A surface that mixes greasy side chains with charged and polar ones poses an awkward problem: a binder has to cover the first kind without stranding the second, which pay a price when they lose their water. The site here, on a SPOR domain-containing protein from Bacteroidota, was such a surface, with leucine, alanine and cysteine among acidic, basic and amide groups. The binder was a nanobody. Every structure and every binding outcome described here was computed, and none was measured.

The target sequence: MAKIAVKTYKEAVEATPDVKNCFQAGLSGLGTNSTKVNAVNTRLFNGSVNIDLCTATKYANENRWDYSFGYNDKAYFIEVHPANTSEVDVVIKKLQWLKNWLSSQAPELNKIKAQTPYYWIQSGKGAILPGSNQARKVAQAGIKPMPSLRLS

The starting nanobody: QVQLVESGGGLVQAGGSLRLSCAASGNIGIFYLFGWYRQTPGSQRELVATILKVNGKVAGNTNYVDSVKGRFTISGDNAKNTVYLQMSSLKPEDTAVYYCNLRAQGRGSSGTQNYWGQGTQVTVSS

Computed backbone of the complex, before any changes:
Amino acid sequence: MAKIAVKTYKEAVEATPDVKNCFQAGLSGLGTNSTKVNAVNTRLFNGSVNIDLCTATKYANENRWDYSFGYNDKAYFIEVHPANTSEVDVVIKKLQWLKNWLSSQAPELNKIKAQTPYYWIQSGKGAILPGSNQARKVAQAGIKPMPSLRLS
Amino acid sequence: QVQLVESGGGLVQAGGSLRLSCAASGNIGIFYLFGWYRQTPGSQRELVATILKVNGKVAGNTNYVDSVKGRFTISGDNAKNTVYLQMSSLKPEDTAVYYCNLRAQGRGSSGTQNYWGQGTQVTVSS
């Protein structure tokens, strides 16, 4: 039986025209938000990309997602965003943009995404009103905001 | 702190050329989205062109508003924190104050840093 070779995180970024020139070592692509992501084994971070800035020229008026990083050669995608109830619709639109962009423009990143690849990291003390329509949207999308992300 | 200093504006006849420069002092990160914007009295600022620099190098991601495509070229110097706007085939409607903008990080309330220069006047006479 033949196995199809799967790209490393760096190779998948470099195979994606929209972001190929934006690969950064470790979590450097997250800038000051790198402190919101941690792991048991930091040697397993494979690099990162600031998707928002790197795609801003081509997709200037669209709801672009913030960041991607590699961990153990799986792709993760994080949005750092206020977690107030009024922000839920914006984050859901950004997630929809990301999924469409992965399928149409970044297939090699899409192939290597982790089993749970999408995270919302909150950028403040806000909270989503329990019982609201927005709380239901977040639960259905599986992206409940969290203060930080730790990978095992 | 980051400061942006524009230069190269002035008076030029229609059909002429100008080259604007934007020099950034300081370094606030790895990702730099430079933009040129312009504004006439009574109007909002309009994006003219953007270029992305990553780790001090031009990443090749450029964009232009339709009204300047083919006439204006945004570029950068890999050795400097400087971007340029080469303006050719200038028209009276290009008359405006031109502003340099720098965005250093992705969108998000805690991570966005956004800097503006003081502007440089471009006047295109008929």
């Amino acid at each position: 039986m033949a196995k199809i070779a799967v790209k490393t995180y760096k190779e998948a970024v470099e195979a994606t025209p929209d972001v190929k020139n934006c690969f950064q070592a470790g979590l450097s692509g997250l800038g000051t938000n790198s402190t919101k992501v941690n792991a048991v084994n930091t040697r397993l971070f494979n690099g990162s990309v600031n998707i928002d800035l790197c795609t801003a020229t081509k997709y200037a008026n669209e709801n672009r997602w913030d960041y991607s990083f590699g961990y153990n050669d799986k792709a993760y995608f994080i949005e750092v965003h206020p977690a107030n109830t009024s922000e839920v619709d914006v984050v859901i639109k950004k997630l929809q943009w990301l999924k469409n962009w992965l399928s149409s423009q970044a297939p090699e990143l899409n192939k290597i995404k982790a089993q749970t690849p999408y995270y919302w990291i909150q950028s403040g003390k806000g909270a989503i009103l329990p019982g609201s329509n927005q709380a239901r949207k977040v639960a259905q999308a599986g992206i409940k905001p969290m203060p930080s992300l730790r990978l095992s | 702190q980051v400061q942006l200093v524009e230069s190269g504006g002035g008076l030029v006849q229609a059909g002429g050329s100008l080259r604007l420069s934007c020099a950034a002092s300081g370094n606030i990160g790895i990702f730099y989205l430079f933009g040129w914007y312009r504004q006439t009295p009574g109007s909002q600022r309009e994006l003219v062109a953007t270029i992305l620099k990553v780790n001090g190098k031009v990443a090749g991601n450029t964009n232009y508003v339709d009204s300047v495509k083919g006439r204006f070229t945004i570029s950068g110097d890999n050795a400097k924190n400087t971007v340029y706007l080469q303006m050719s085939s200038l028209k009276p409607e290009d008359t405006a104050v031109y502003y340099c903008n720098l965005r250093a990080q992705g969108r998000g309330s805690s991570g966005t840093q956004n800097y503006w220069g003081q502007g440089t006047q471009v006047t295109v006479s008929s």

Residues are numbered sequentially along each chain, with no antibody numbering scheme. Mutations always refer to the nanobody, and each candidate was built from and compared with the best design so far, called the template.

The first candidate carried p.Phe31Ser and p.Ser109Glu, and its predicted hold on the target was firmer than the starting template's. In CDR1, Phe31 had lain across target Cys22, Gln24, Gly29, Asn50 and Leu53, whereas serine only grazed the surface. Binder Val54 now reached target Gln24, and in CDR3 Glu109 made a backbone hydrogen bond to target Ser123. Removing the ring may have let the loops settle differently. Both mutations were carried forward.

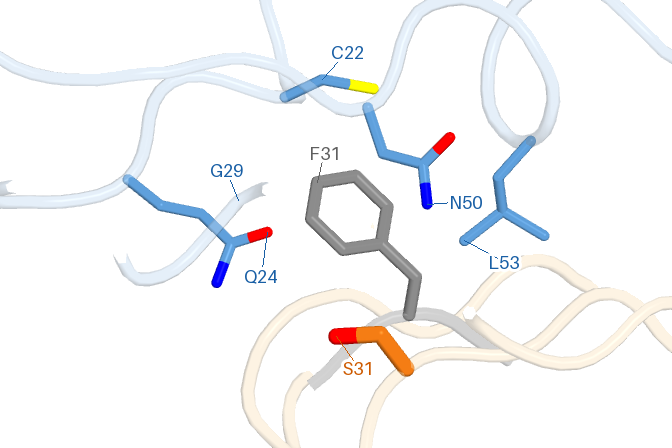
The site of p.Phe31Ser near target Cys22, Gln24, Gly29, Asn50 and Leu53, with the old side chain gray, the new one orange and target residues blue. Throughout, dashed lines are the polar contacts of just the one model drawn; the text goes by what most predictions agree on, which may be fewer bonds.

I read the next set, p.Lys53Met, p.Val54Ile and p.Ser110Asp, as a predicted gain for binding. In CDR2, Met53 made no lasting contact, and Ile54 rested on target Cys22 and Gln24 as valine had. The clearer change was in CDR3: Ser110 had only skimmed the target, but Asp110 formed backbone hydrogen bonds to target Asn33 and Tyr67 and a hydrogen bond to Ser123. That polar anchoring may have helped, though no mutation was tested alone. All three joined the template.

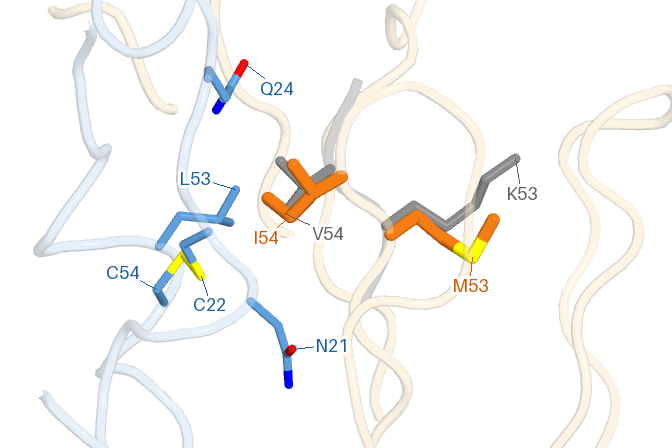
The mutations p.Val54Ile and p.Lys53Met, with target Asn21, Cys22, Gln24, Leu53 and Cys54.

Under p.Gly29Phe, p.Met53Lys and p.Ile54Val, predicted affinity fell sharply. The model could not place this nanobody reliably, so there were no new contacts to read. Lys53 and Val54 had been workable earlier, which casts suspicion on Phe29. The glycine it replaced had no stable target contact, but may have allowed a CDR1 shape that a bulky residue could not adopt.

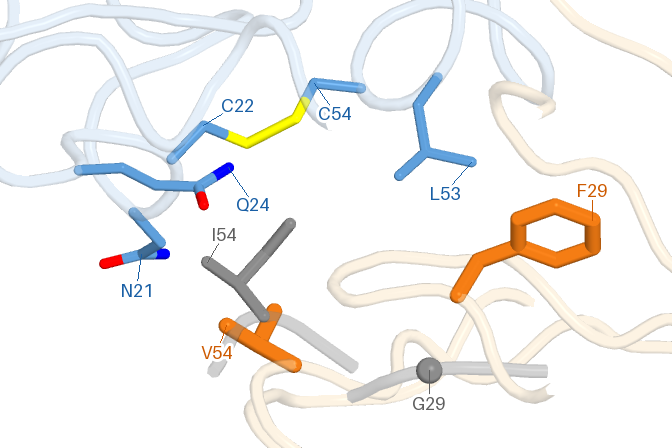
The mutations p.Ile54Val and p.Gly29Phe, laid onto the template's pose, with target Asn21, Cys22, Gln24, Leu53 and Cys54.

The pair p.Tyr32Leu and p.Arg103Phe underperformed the template by a wide margin in the prediction. Leu32, like the tyrosine, merely brushed target Leu53. In CDR3, Arg103 had leaned on target Ala56 while sitting close to the like charge of target Arg64. Phenylalanine removed that charge and kept the alanine contact, but offered nearby polar groups no partner. The nanobody shifted, and its Ile54 left target Cys22.

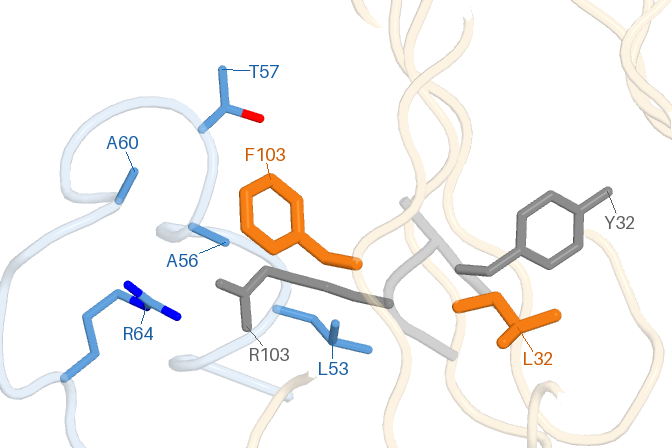
The mutations p.Arg103Phe and p.Tyr32Leu, with target Leu53, Ala56, Thr57, Ala60 and Arg64.

With p.Tyr32Gln, p.Asp110Pro and p.Thr112Lys, the nanobody was predicted to bind far worse than the template. Gln32 had no lasting contact. Pro110, which lacks a backbone NH to donate, lay against target Pro82 without the aspartate's hydrogen bonds. Lys112 gave up threonine's hydrogen bond to target Asn50 and ended up near target Lys94, a like charge. The pose moved, and either CDR3 change could plausibly have been responsible.

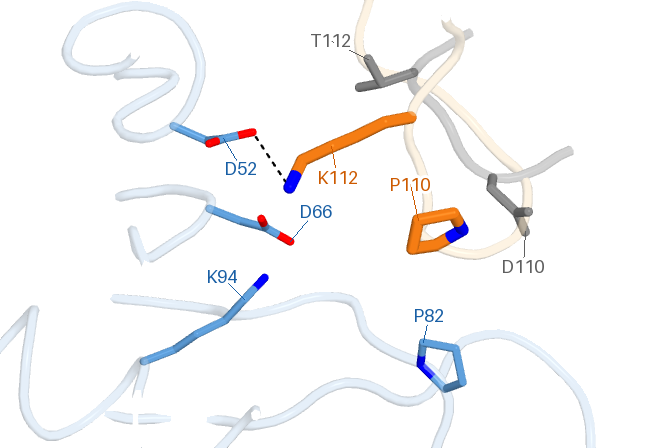
The mutations p.Asp110Pro and p.Thr112Lys, with the old binder laid onto the new pose, near target Asp52, Asp66, Pro82 and Lys94.

Judged against the template, the p.Gln105Val and p.Glu109Leu candidate had a much looser predicted grip. Binder Gln105 had hydrogen-bonded to target Gln24, Asn50 and the backbone of Ser28, which valine's short hydrocarbon side chain could not do. Leu109, like the glutamate, made only glancing contact, and binder Thr112 lost its bond to target Asn50. Greasy residues appeared to be a poor match for this polar stretch.

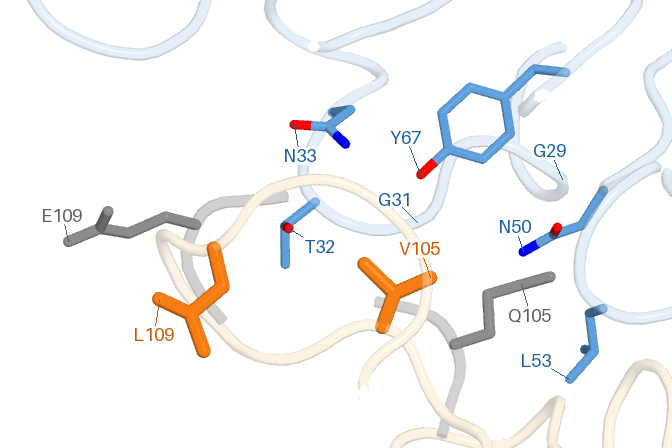
The mutations p.Gln105Val and p.Glu109Leu, with target Gly29, Gly31, Thr32, Asn33, Asn50, Leu53 and Tyr67.

As I see it, p.Arg103Tyr with p.Arg107Pro was a gain for computed binding. Tyr103 kept arginine's contact with target Ala56, extended it to Asp52 and Leu53, and hydrogen-bonded to both Asp52 and Arg64. A tyrosine hydroxyl can donate to an acid and accept from an arginine, something the earlier phenylalanine could not offer. Pro107 stayed off the target, as the arginine largely had, but may have shaped the loop, so the credit remained shared. Binder Gln105 traded its bonds to target Gln24 and Ser28 for one to Thr32. This candidate became the template.

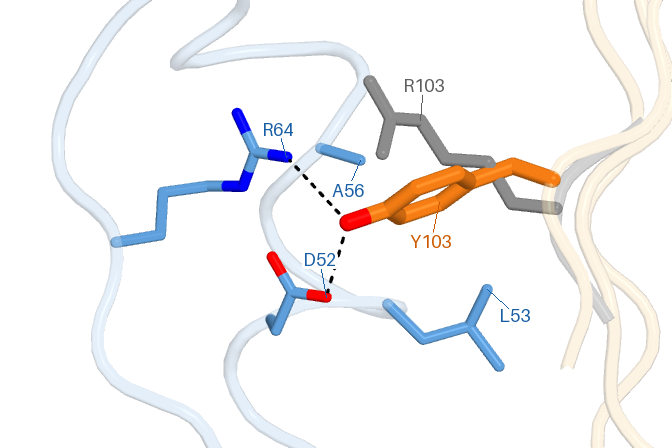
The mutation p.Arg103Tyr, with target Asp52, Leu53, Ala56 and Arg64.

Under p.Leu33Gly, p.Leu52Val and p.Tyr103His, modelled affinity dropped steeply. All three side chains shrank. Gly33 lost leucine's light touch on target Ala56 and Thr57, Val52 hardly reached the target Leu53 and Cys54 that leucine had covered, and His103 retained only target Ala56. The pose shifted, suggesting that too little bulk remained to seat the nanobody on this helix.

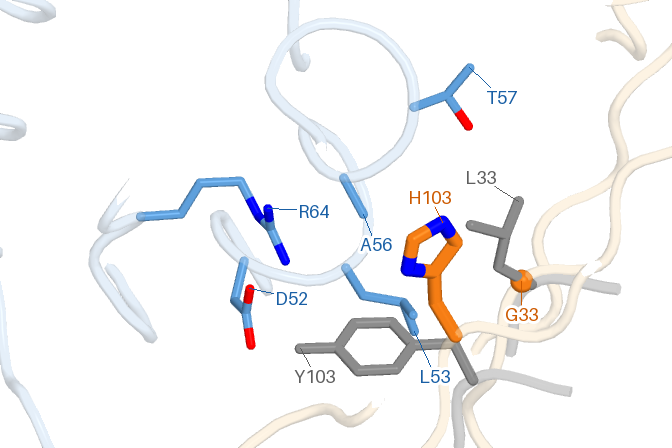
The mutations p.Tyr103His and p.Leu33Gly, with target Asp52, Leu53, Ala56, Thr57 and Arg64.

Combining p.Tyr103His with p.Gln105Thr gave a candidate that fell far short of the template in predicted binding. Histidine again touched target Ala56 without bonding to Asp52 or Arg64, while Thr105 lost glutamine's bond to target Thr32. Binder Leu52 and Ile54 also came away from target Cys54. Both replacements could form hydrogen bonds in principle, so their shorter reach may have been the problem.

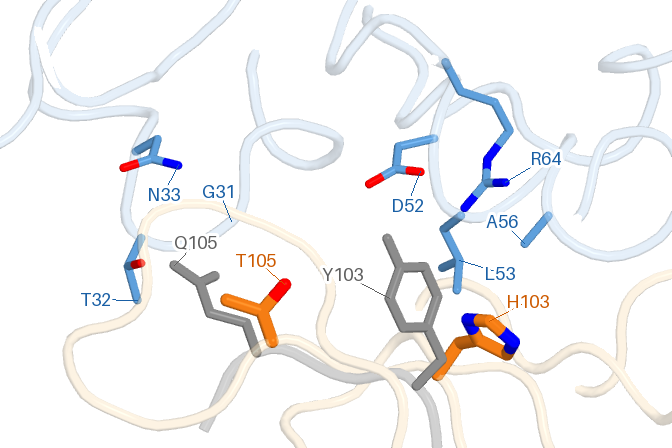
The mutations p.Tyr103His and p.Gln105Thr, with target Gly31, Thr32, Asn33, Asp52, Leu53, Ala56 and Arg64.

According to the prediction, restoring three starting residues through p.Ser31Phe, p.Ile54Val and p.Tyr103Arg made binding much worse. Phe31 regained a broad footprint on the target, but Val54 only skimmed target Cys22 and Gln24, and the pose moved. Arg103 formed a salt bridge with target Asp52 while again sitting near Arg64. A positive charge seemed to suit only half of that pair, whereas tyrosine had engaged both.

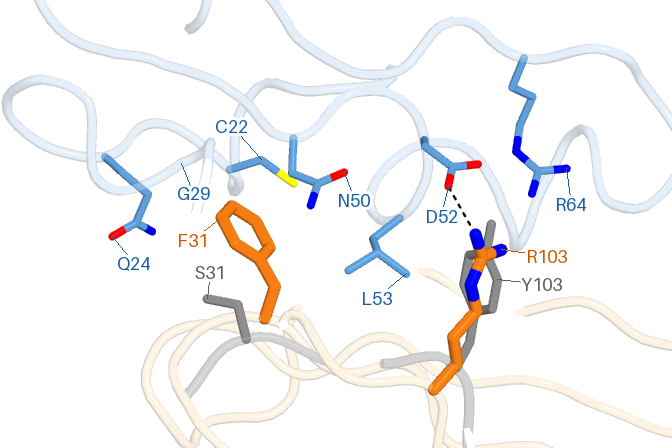
The mutations p.Tyr103Arg and p.Ser31Phe, with target Cys22, Gln24, Gly29, Asn50, Asp52, Leu53 and Arg64.

The candidate with p.Leu52Glu, p.Ile54Lys and p.Asp110Ile had a far weaker predicted hold than the template. No trustworthy pose emerged. In the template, binder Leu52 and Ile54 had covered the patch around target Cys54, and Asp110 had formed a salt bridge with target Lys36. These mutations put charges at the greasy positions and a greasy residue at the charged one, probably a costly mismatch.

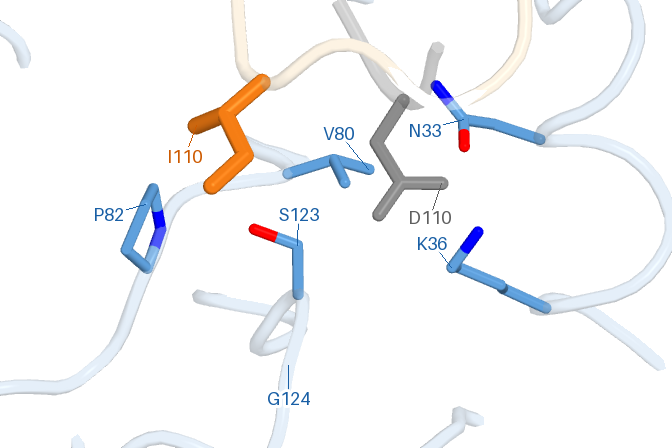
The mutation p.Asp110Ile, laid onto the template's pose, with target Asn33, Lys36, Val80, Pro82, Ser123 and Gly124.

To my eye, p.Tyr32Asn with p.Thr50Ala was a non-event for predicted binding. Asn32 brushed target Leu53 just as tyrosine had. In CDR2, Ala50 lacked the hydroxyl with which threonine had bonded to target Thr57, so that bond appeared dispensable, perhaps because water could take its place. The template stayed as it was.

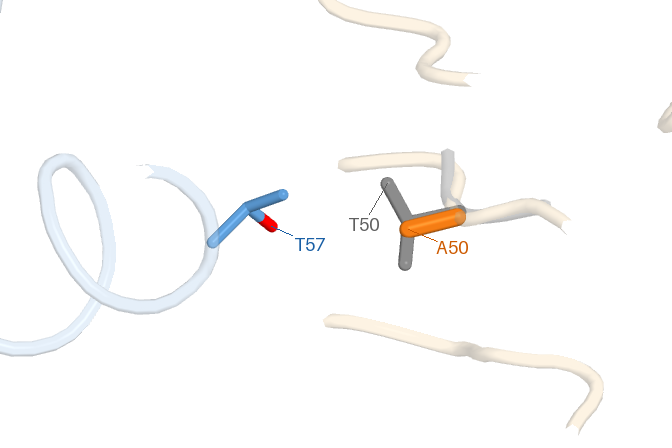
The mutation p.Thr50Ala, with target Thr57.

Under p.Ser31Ile and p.Tyr32Gly, computed affinity went down a long way. Ile31 pressed against target Leu53 and Cys54, more contact than serine had made, while Gly32 lost tyrosine's faint touch. The nanobody shifted, with its Leu52 leaving target Leu53 and its Ile54 leaving target Gln24. Isoleucine may have competed with CDR2 for the same surface, or glycine may have loosened CDR1.

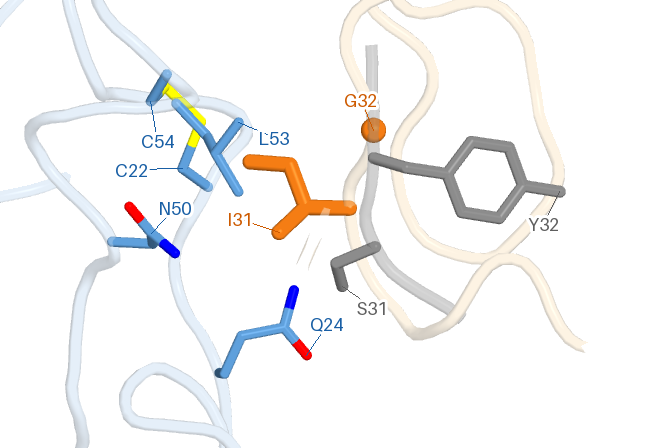
The mutations p.Ser31Ile and p.Tyr32Gly, with target Cys22, Gln24, Asn50, Leu53 and Cys54.

The set p.Ser31Pro, p.Ile54Pro and p.Asp110Tyr ranked well below the template for predicted binding. Pro31 settled against target Leu53, but Pro54 lost isoleucine's contacts with target Cys22, Gln24 and Cys54. Tyr110 gave up the salt bridge to target Lys36 while keeping the backbone bond to Asn33. The loss of CDR2 packing, perhaps compounded by prolines constraining the loops, was a likely contributor.

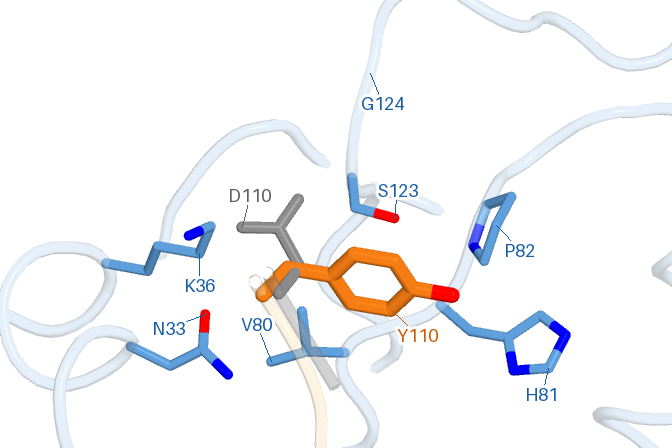
The mutation p.Asp110Tyr, with target Asn33, Lys36, Val80, His81, Pro82, Ser123 and Gly124.

The model had the p.Leu52Met, p.Tyr103Met and p.Thr112Ile candidate binding far worse than the template. Met52 preserved leucine's contacts, and Ile112 leaned on target Asp52 and Leu53, where threonine had made little contact. Met103 kept only target Ala56. Target Asp52 thus lost its hydrogen bond from tyrosine and gained a greasy neighbour, probably a poor exchange for a carboxylate.

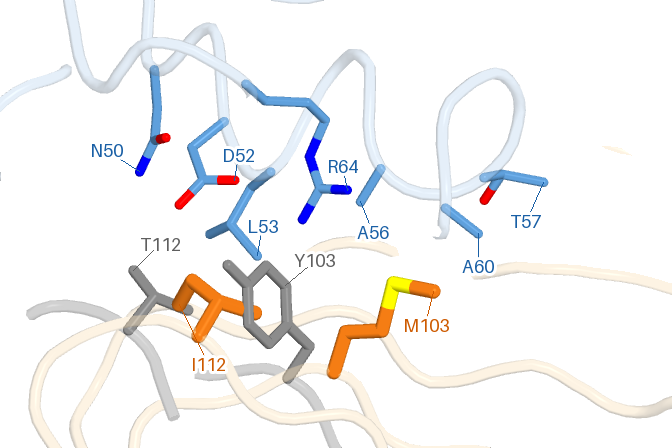
The mutations p.Tyr103Met and p.Thr112Ile, with target Asn50, Asp52, Leu53, Ala56, Thr57, Ala60 and Arg64.

Set beside the template, the p.Thr50Ser and p.Asp110His candidate had a predicted hold that was neither firmer nor looser. Ser50 lost the hydrogen bond to target Thr57, as alanine had. His110 kept the backbone bond to target Asn33 but dropped the salt bridge to Lys36 and the contact with Ser123. The salt bridge therefore looked less important than the structure alone suggested. The template was retained.

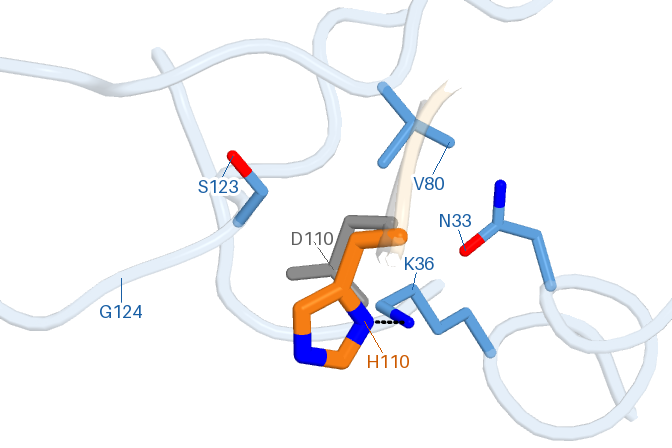
The mutation p.Asp110His, with target Asn33, Lys36, Val80, Ser123 and Gly124.

I read p.Ser31Phe with p.Thr112Gly as a large loss for predicted binding. Phe31 spread over target Gly29, Gly31 and Leu53, while Gly112, like threonine, hardly met target Asp52. Binder Leu52 and Ile54 both lost target Cys54, and Ile54 also lost Cys22. Bulk at position 31 again coincided with poorer CDR2 packing, although a more flexible CDR3 could have contributed.

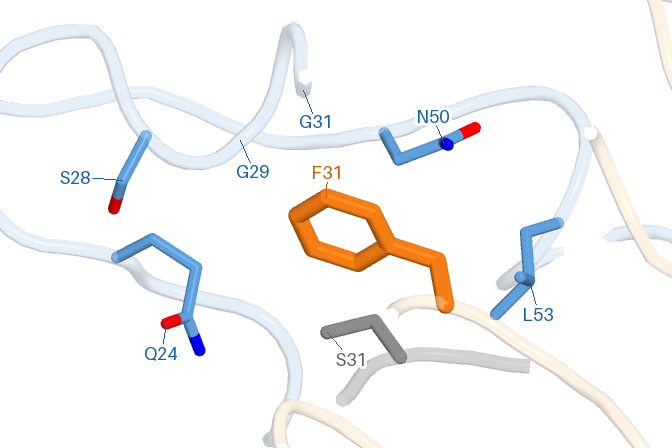
The mutation p.Ser31Phe, with target Gln24, Ser28, Gly29, Gly31, Asn50 and Leu53.

The best design overall was the seventh candidate, carrying p.Phe31Ser, p.Lys53Met, p.Val54Ile, p.Arg103Tyr, p.Arg107Pro, p.Ser109Glu and p.Ser110Asp. It was predicted to bind far better than the starting nanobody, with a confidently modelled interface.

Its sequence: QVQLVESGGGLVQAGGSLRLSCAASGNIGISYLFGWYRQTPGSQRELVATILMINGKVAGNTNYVDSVKGRFTISGDNAKNTVYLQMSSLKPEDTAVYYCNLYAQGPGEDGTQNYWGQGTQVTVSS

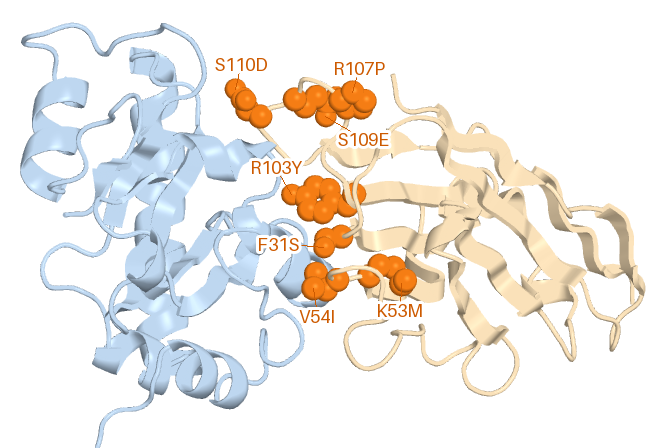
The whole final complex, with the target pale blue, the binder pale orange and side chains that differ from the start as orange spheres.

For this target, the predictions favored an interface carried by CDR2 and CDR3, with the caveat that mutations always came in groups. In CDR2, they favored hydrophobic side chains of sufficient reach, Leu52 and Ile54, over target Cys22, Gln24, Leu53 and Cys54. Candidates with shorter or charged residues there fared poorly. Binder Ala59 and framework Asn63 added contacts with target Asn21 and Thr57, respectively.

In CDR3, they favored tyrosine at 103, whose ring could rest on target Leu53 and Ala56 while its hydroxyl served Asp52 and Arg64. Candidates with phenylalanine, histidine, methionine or arginine there all did worse. Position 105 seemed to need a long polar side chain such as glutamine. At 110, aspartate and histidine both served, each with a backbone bond to target Asn33, while the salt bridge to Lys36 and binder Thr50's bond to target Thr57 looked optional.

The predictions also favored a small serine at binder position 31, and argued against bulk that might displace CDR2, like charges near target Arg64 or Lys94, and greasy replacements for polar CDR3 residues. Extra contact from one residue was of little use when its neighbours lost theirs.